# Editing a minibinder against elongation factor Tu

The target is elongation factor Tu from Streptomyces, possibly a single domain of it.

Target sequence: MENDNVCGKLQIYSVEDRGPTHATCVVRCVGGVARTGHRFTASSAPDSFDENISITLTRIIRYGETVDFVDPPHNAKVDFSGEGVSVLERGVIVVSRTL

Starting binder sequence: MTAEEIKRIFEMAIASDGKYSKAEKKLFRSALKDIRLYEAYQAGRGSRENAEELLRDFRDILDYMDAKNRRQKRALRAAIRLIERALAQ

Predicted complex (target, then binder):
Amino acid sequence: MENDNVCGKLQIYSVEDRGPTHATCVVRCVGGVARTGHRFTASSAPDSFDENISITLTRIIRYGETVDFVDPPHNAKVDFSGEGVSVLERGVIVVSRTL
Amino acid sequence: MTAEEIKRIFEMAIASDGKYSKAEKKLFRSALKDIRLYEAYQAGRGSRENAEELLRDFRDILDYMDAKNRRQKRALRAAIRLIERALAQ
């Protein structure tokens, strides 16, 4: 069996709020497990990732409550922080770094 | 199909022995939790925002569920119709 060490894979459903270094998004977990504190990278194409873009998943909210993680197939409202939040838009996929 | 009938479909699947994988049962438990949130919403407990999140979650579960789980997928479609009607009011 292939080693699937990709931690979390989130698809942006919508950007609910955005500042210069933060964003609140509705996302769907499409692979792995996304956890607060993990760093994510994004790309302009599905199979190409810009390793210079790094944003931190700082909070996950489900049904009005803060939770520690989200896994497939669930959606959640999340907070990201970092300079890279400007690339977030509907359809963008962000992937956590392997540890 | 009523919320009670939907819940029973998932409860019976979860309680079965040897019929479904652990991953399938985990997904059925998620669906069961979601229909209970629908009931809370219908009883006046919960926000419209939570009900909208619930509709998205049911659709995500349905899309994720294996086509072989025909009874459970039919129950999920019924749950989606219940929530859609509730939100249209």
């Amino acid at each position: 069996m292939e080693n699937d060490n990709v931690c979390g894979k989130l698809q942006i459903y919508s950007v609910e709020d955005r500042g210069p270094t933060h964003a609140t998004c509705v996302v769907r977990c499409v692979g792995g497990v996304a956890r607060t504190g993990h760093r994510f990278t994004a790309s302009s194409a599905p199979d190409s990732f810009d390793e210079n873009i790094s944003i931190t998943l700082t909070r996950i909210i489900r049904y009005g409550e803060t939770v520690d993680f989200v896994d497939p197939p669930h959606n959640a409202k999340v907070d990201f922080s970092g300079e890279g939040v400007s690339v977030l838009e509907r359809g963008v996929i962000v992937v956590s770094r392997t540890l | 199909m009523t919320a009670e009938e939907i819940k029973r479909i998932f409860e019976m699947a979860i309680a079965s022995d040897g019929k479904y994988s652990k991953a399938e049962k985990k997904l059925f438990r998620s669906a069961l939790k979601d229909i209970r949130l629908y009931e809370a919403y219908q009883a006046g407990r919960g926000s419209r925002e939570n009900a909208e999140e619930l509709l998205r979650d049911f659709r995500d579960i349905l899309d994720y569920m294996d086509a072989k789980n025909r009874r459970q997928k039919r129950a999920l479609r019924a749950a989606i119709r219940l929530i859609e009607r509730a939100l249209a009011q």

Every structure and every verdict on binding here comes from computation rather than measurement.

## The contacts around target Y63 and H74

Does the binder become less sticky toward the target with L37Y? No, it is predicted to be about equally sticky. Binder position 37, in helix 2, rests against target Y63 as either leucine or tyrosine, and the ring finds no new partner. The starting design remains the baseline, the design on which the next variant is built.

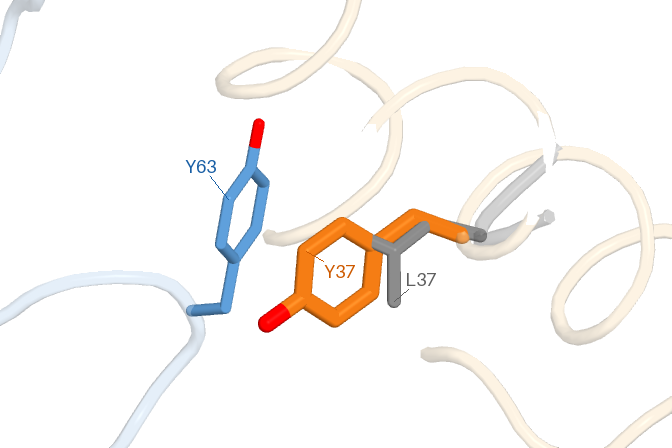
L37Y beside target Y63, with the old side chain in gray, the new one in orange and the target in blue. Throughout, dashed lines are the polar contacts of just the one model drawn; only those that persist from model to model count as bonds in the text.

Is it true that L27M, S30E and E53D together impair recognition? Yes, predicted recognition is far worse. In the baseline, binder L27 touches target P73 and binder S30 hydrogen-bonds to target H74. From helix 3, E53 lies against target R62 and Y63 and hydrogen-bonds to the Y63 backbone. A shorter aspartate might not reach, but the variant cannot be placed reliably on the target, so no single edit can be blamed.

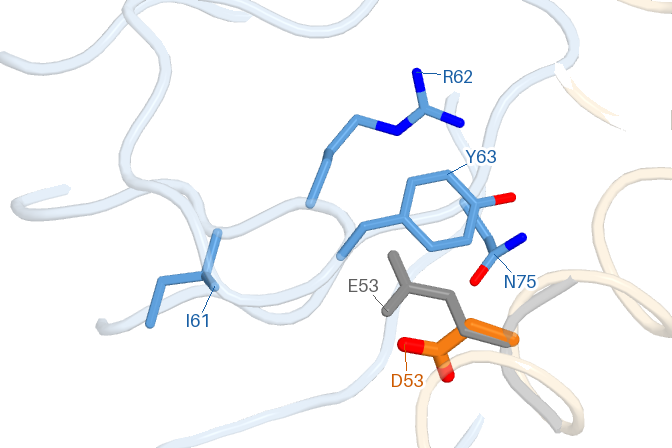
E53D laid onto the baseline pose, with target I61, R62, Y63 and N75.

Are L27V, E53A and D57Y harmful or helpful to the complex? Very harmful, by prediction. Binder D57, in helix 3, forms a salt bridge with target R62 and hydrogen bonds with target H74 and N75. The edits remove both acids near R62 and shorten the side chain at target P73. Any of these could matter, and no dependable bound structure emerges to separate them.

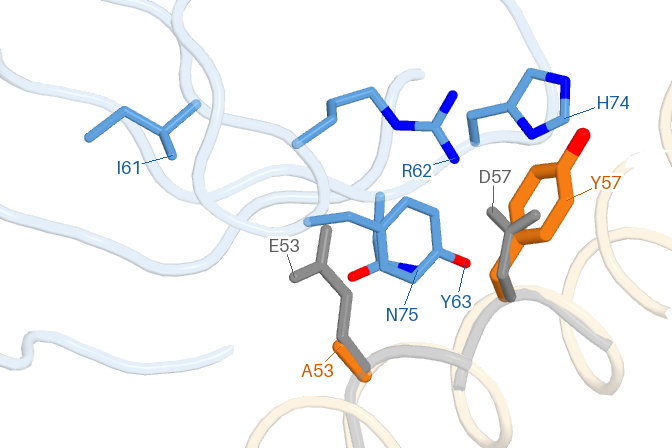
D57Y and E53A laid onto the baseline pose, with target I61, R62, Y63, H74 and N75.

True or false: L27W, E53S and D57E change binding very little? False; predicted binding deteriorates sharply. Binder position 57 keeps its charge, but 53 loses both charge and reach, and a bulky tryptophan replaces the leucine at target P73. How this variant would sit is uncertain, so the cause stays open.

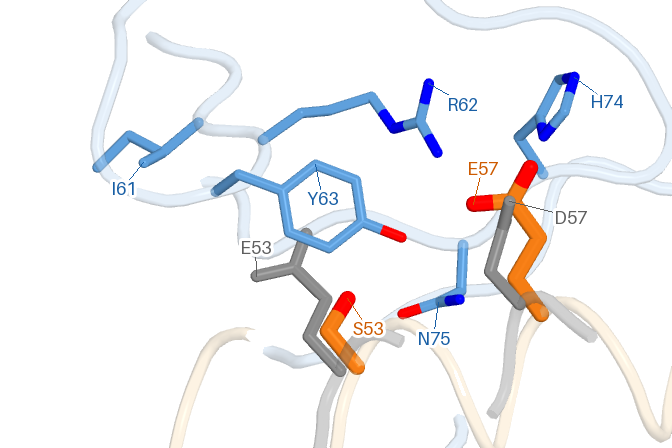
D57E and E53S laid onto the baseline pose, with target I61, R62, Y63, H74 and N75.

Are N50D, L54V and I61M worth making? Probably not; binding is predicted to fall steeply. All three sit in helix 3, where N50 and L54 touch target Y63 and binder I61 touches target H74. The edits may disturb the fit around both rings, though there is no reliable pose to confirm it. The starting design is still the baseline.

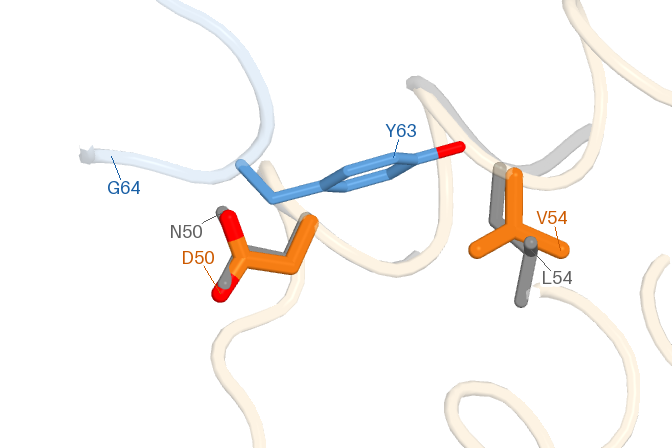
N50D and L54V laid onto the baseline pose, with target Y63 and G64.

With N50D alone, does the binder become less sticky? No, it is predicted to become stickier, and the edit joins the baseline. Aspartate is about the size of asparagine and touches target Y63 too, so the contacts do not explain the gain. Its negative charge may suit a target face that carries R62 and K77. The previous loss probably involves L54V, I61M or the combination.

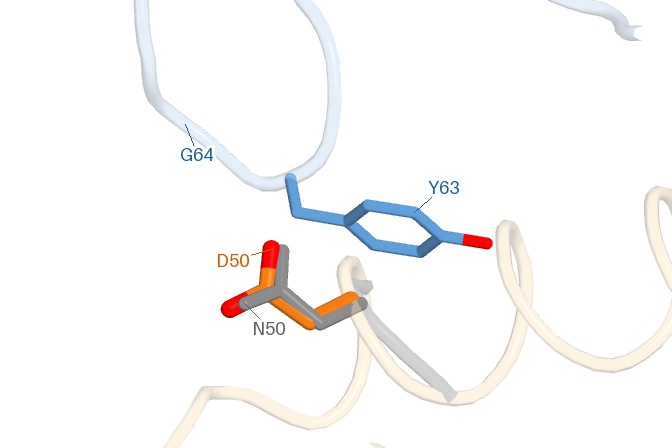
N50D with target Y63 and G64.

## Helix 3 along target R28, R62 and N75

Is it true that D60S impairs recognition? Not true; predicted recognition improves, and the edit is carried forward. Binder D60 forms a salt bridge with target R28 and a hydrogen bond with target Y13. Serine gives these up, stays against target R28 and P73, and hydrogen-bonds to target N75. Elsewhere, binder R56 gains contact with Y13 and loses a hydrogen bond to N75, while binder D50 and I61 slip off their partners. A small polar side chain may let the helix seat better.

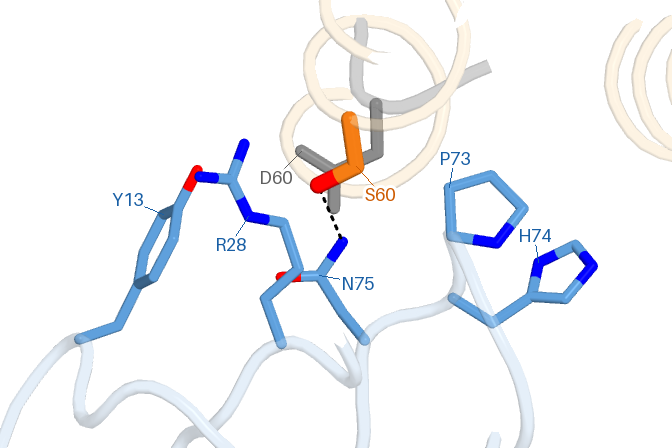
D60S with target Y13, R28, P73, H74 and N75.

Do R56I, D57L and S60Q harm or help the complex? They are predicted to harm it greatly and are dropped. Binder R56 lies against target Y13 and V26, and isoleucine has less reach. Leucine at 57 cannot reproduce the salt bridge to target R62 or the hydrogen bond to target H74, and glutamine may crowd the serine's site. These are only possible causes, since the variant has no trustworthy placement.

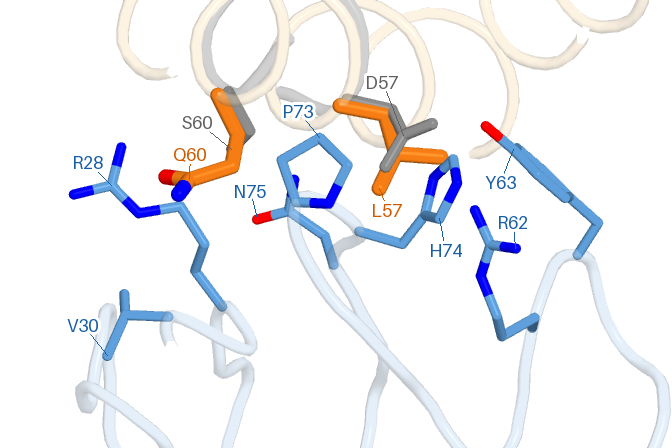
S60Q and D57L laid onto the baseline pose, with target R28, V30, R62, Y63, P73, H74 and N75.

True or false: E53L makes little difference to binding? False; predicted binding is far weaker, so E53 stays. Leucine touches target Y63, N75 and A76, but loses the contact with target R62 and the hydrogen bond to the Y63 backbone. Binder S60 also changes its hydrogen-bond partners. This lone edit suggests that nonpolar contact is a poor substitute for glutamate's carboxylate.

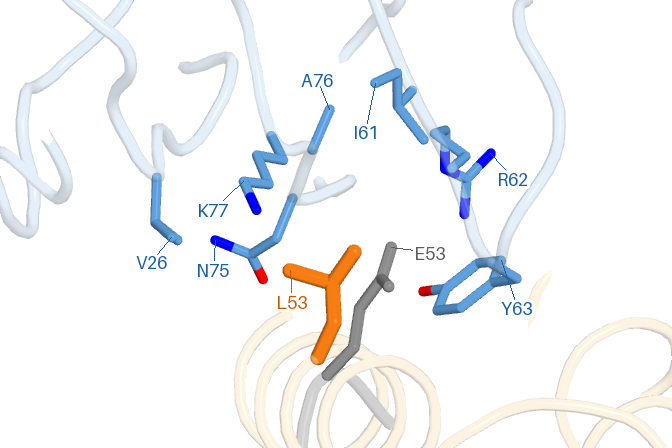
E53L with target V26, I61, R62, Y63, N75, A76 and K77.

Is the combination of L32I, R56L and D57E worth it? Probably, yes. A gain in binding is predicted, and all three enter the baseline. Binder position 32 has no lasting target contact before or after. L56 keeps the contact with target Y13 and the backbone hydrogen bond to target N75, but leaves target V26. E57 retains aspartate's links to target R62, H74 and N75. Binder S60 gains a hydrogen bond to target R28, while binder S30 loses its bond to H74. This variant alone cannot show which edit helps.

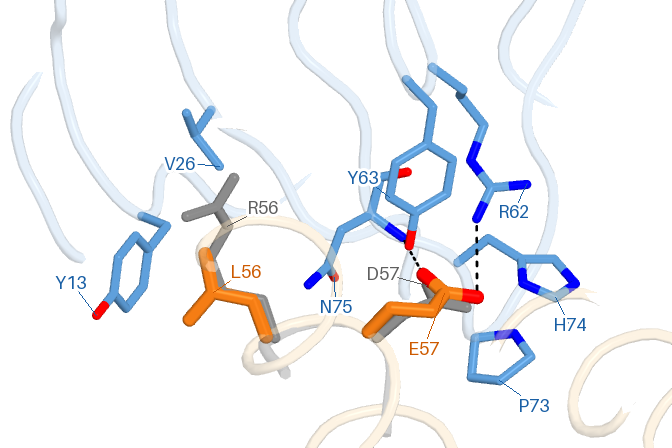
D57E and R56L with target Y13, V26, R62, Y63, P73, H74 and N75.

On this new baseline, does E53L make the binder less sticky? Yes, it is predicted to be less sticky, and glutamate is kept. Leucine touches target V26 and Y63 and makes a backbone hydrogen bond to Y63, but its side chain cannot hydrogen-bond. Target R28 also loses its hydrogen bond with binder S60 and its salt bridge with binder D63, suggesting that the effect travels along the helix.

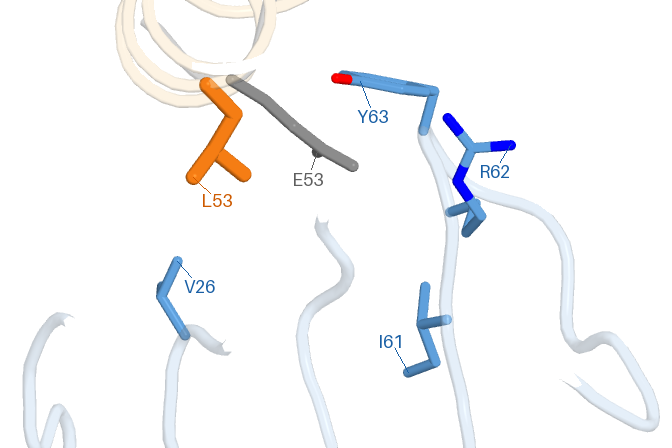
E53L with target V26, I61, R62 and Y63.

## Where helices 2 and 3 meet target Y63

Would K26R, L54A and E57N impair recognition? Yes, severely in the prediction, and the baseline stands. Binder R26 preserves the salt bridge to target D71, while A54 no longer holds contact with target Y63. N57 hydrogen-bonds to Y63 and the target N75 backbone, but loses target R62 and H74. Binder K33 and D34 gain contacts with Y63 without making up the difference. The missing charge at 57 is a plausible cause, though it is not isolated.

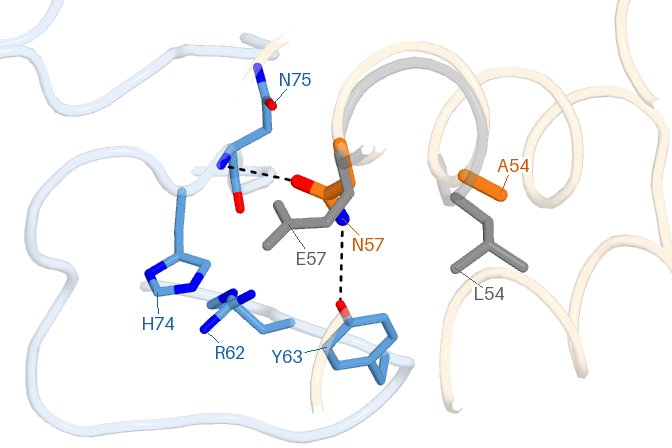
E57N and L54A with target R62, Y63, H74 and N75.

Is L54Y harmful or helpful? It is predicted to be very harmful and is not kept. Leucine touches target Y63, whereas the larger tyrosine makes no persistent target contact. Binder D34 gains a hydrogen bond to Y63, which is not enough to compensate. The new ring may be too bulky for this space.

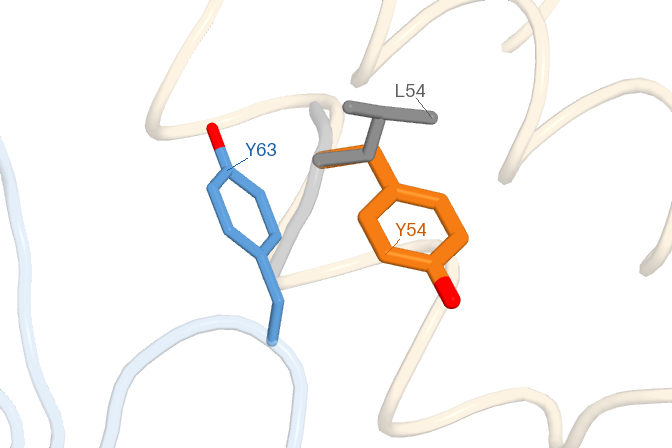
L54Y with target Y63.

True or false: L37A, L54A and M65L leave binding nearly unchanged? False; predicted binding improves, and all three are carried forward. Binder A37 still touches target Y63, A54 only grazes it, and loop position 65 has no regular target contact with either side chain. Binder K33 now rests against Y63, binder D34 hydrogen-bonds to it, and binder E57 adds a hydrogen bond to target N75. Smaller side chains may let Y63 settle against helix 2, but no edit can be credited individually.

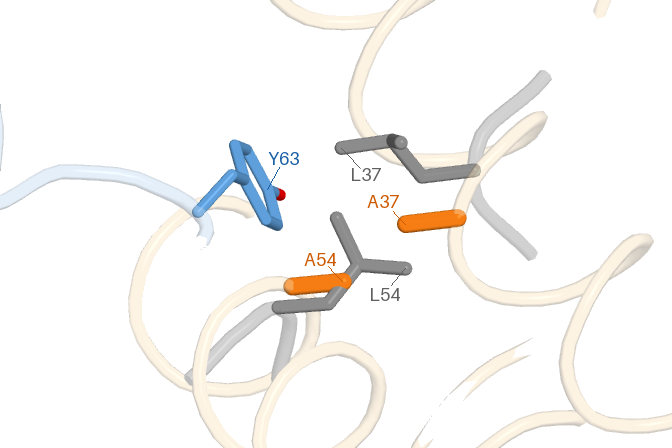
L37A and L54A with target Y63.

## The middle of helix 3, facing target Y13 and R62

Would D34L, L56E and R59H be worthwhile? Probably not; a large fall in binding is predicted, and none is kept. D34L removes the group that hydrogen-bonds to target Y63. L56E puts a charge where leucine lies against target Y13 and N75, and R59H alters a residue that only brushes target Y13 and R28. The first two look likelier causes, but the bound arrangement is too uncertain to tell.

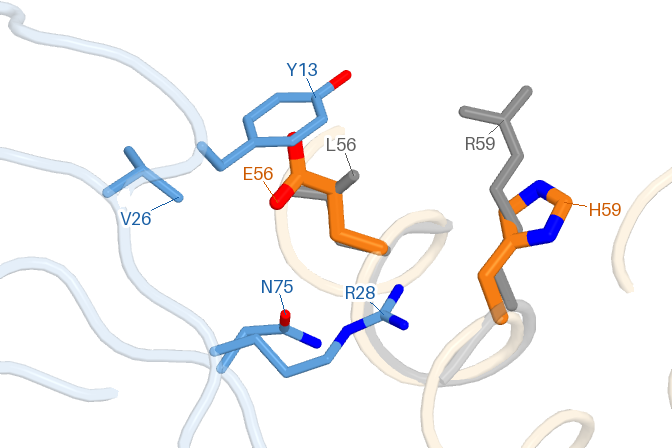
L56E and R59H laid onto the baseline pose, with target Y13, V26, R28 and N75.

Does E57D leave the binder less sticky? Yes, the prediction is less sticky, so E57 stays. Aspartate keeps the salt bridge to target R62 and the hydrogen bond to target H74, but loses its close fit against H74 and its bonds to target N75. Binder L56 also loses its backbone bond to N75, and binder E49 its salt bridge to target K77. Since the charge is unchanged, glutamate's extra reach appears to matter.

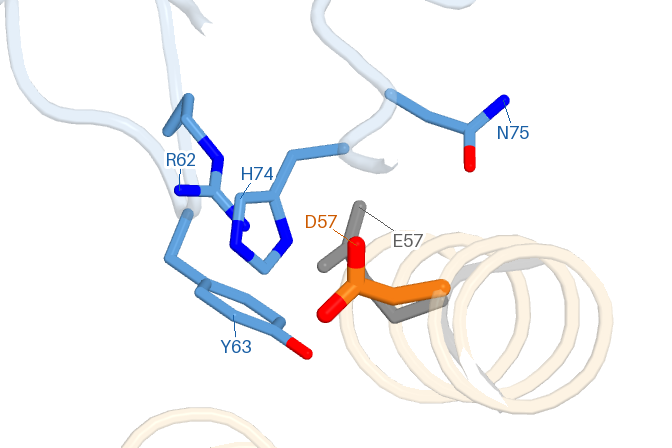
E57D with target R62, Y63, H74 and N75.

## The whole interface

The best design carries L32I, L37A, N50D, L54A, R56L, D57E, D60S and M65L. It is predicted to bind far better than the start, and its interface is modelled with confidence.

Final binder sequence: MTAEEIKRIFEMAIASDGKYSKAEKKLFRSAIKDIRAYEAYQAGRGSREDAEEALLEFRSILDYLDAKNRRQKRALRAAIRLIERALAQ

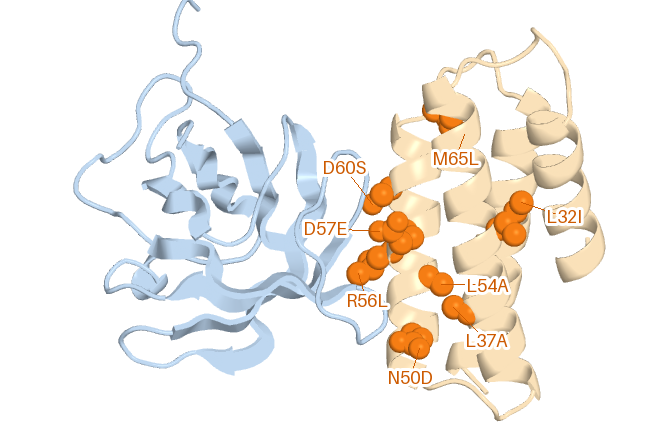
The final complex, with the target in pale blue, the binder in pale orange and side chains that differ from the start as orange spheres.

What does this target want from a binder? The predictions favor two glutamates on helix 3: E53 against target R62 and the Y63 backbone, and E57 spanning target R62, H74 and N75. They also favor aspartate at binder position 50 and a small, polar serine at 60, near target R28 and N75.

Leucine at 56, against target Y13, and alanines at 37 and 54, with binder K33 and D34 meeting target Y63, are favored only as parts of combinations. Salt bridges from binder K26, E49 and D63 to target D71, K77 and R28, respectively, complete the modelled interface, along with binder L27 and Y64 at the target's P72–P73 loop. None of these five is edited alone.

The predictions argue against leucine at 53, a shorter acid at 57 and a bulky ring at 54. Every variant that removes the charge at 57 also fares far worse, though always alongside other edits.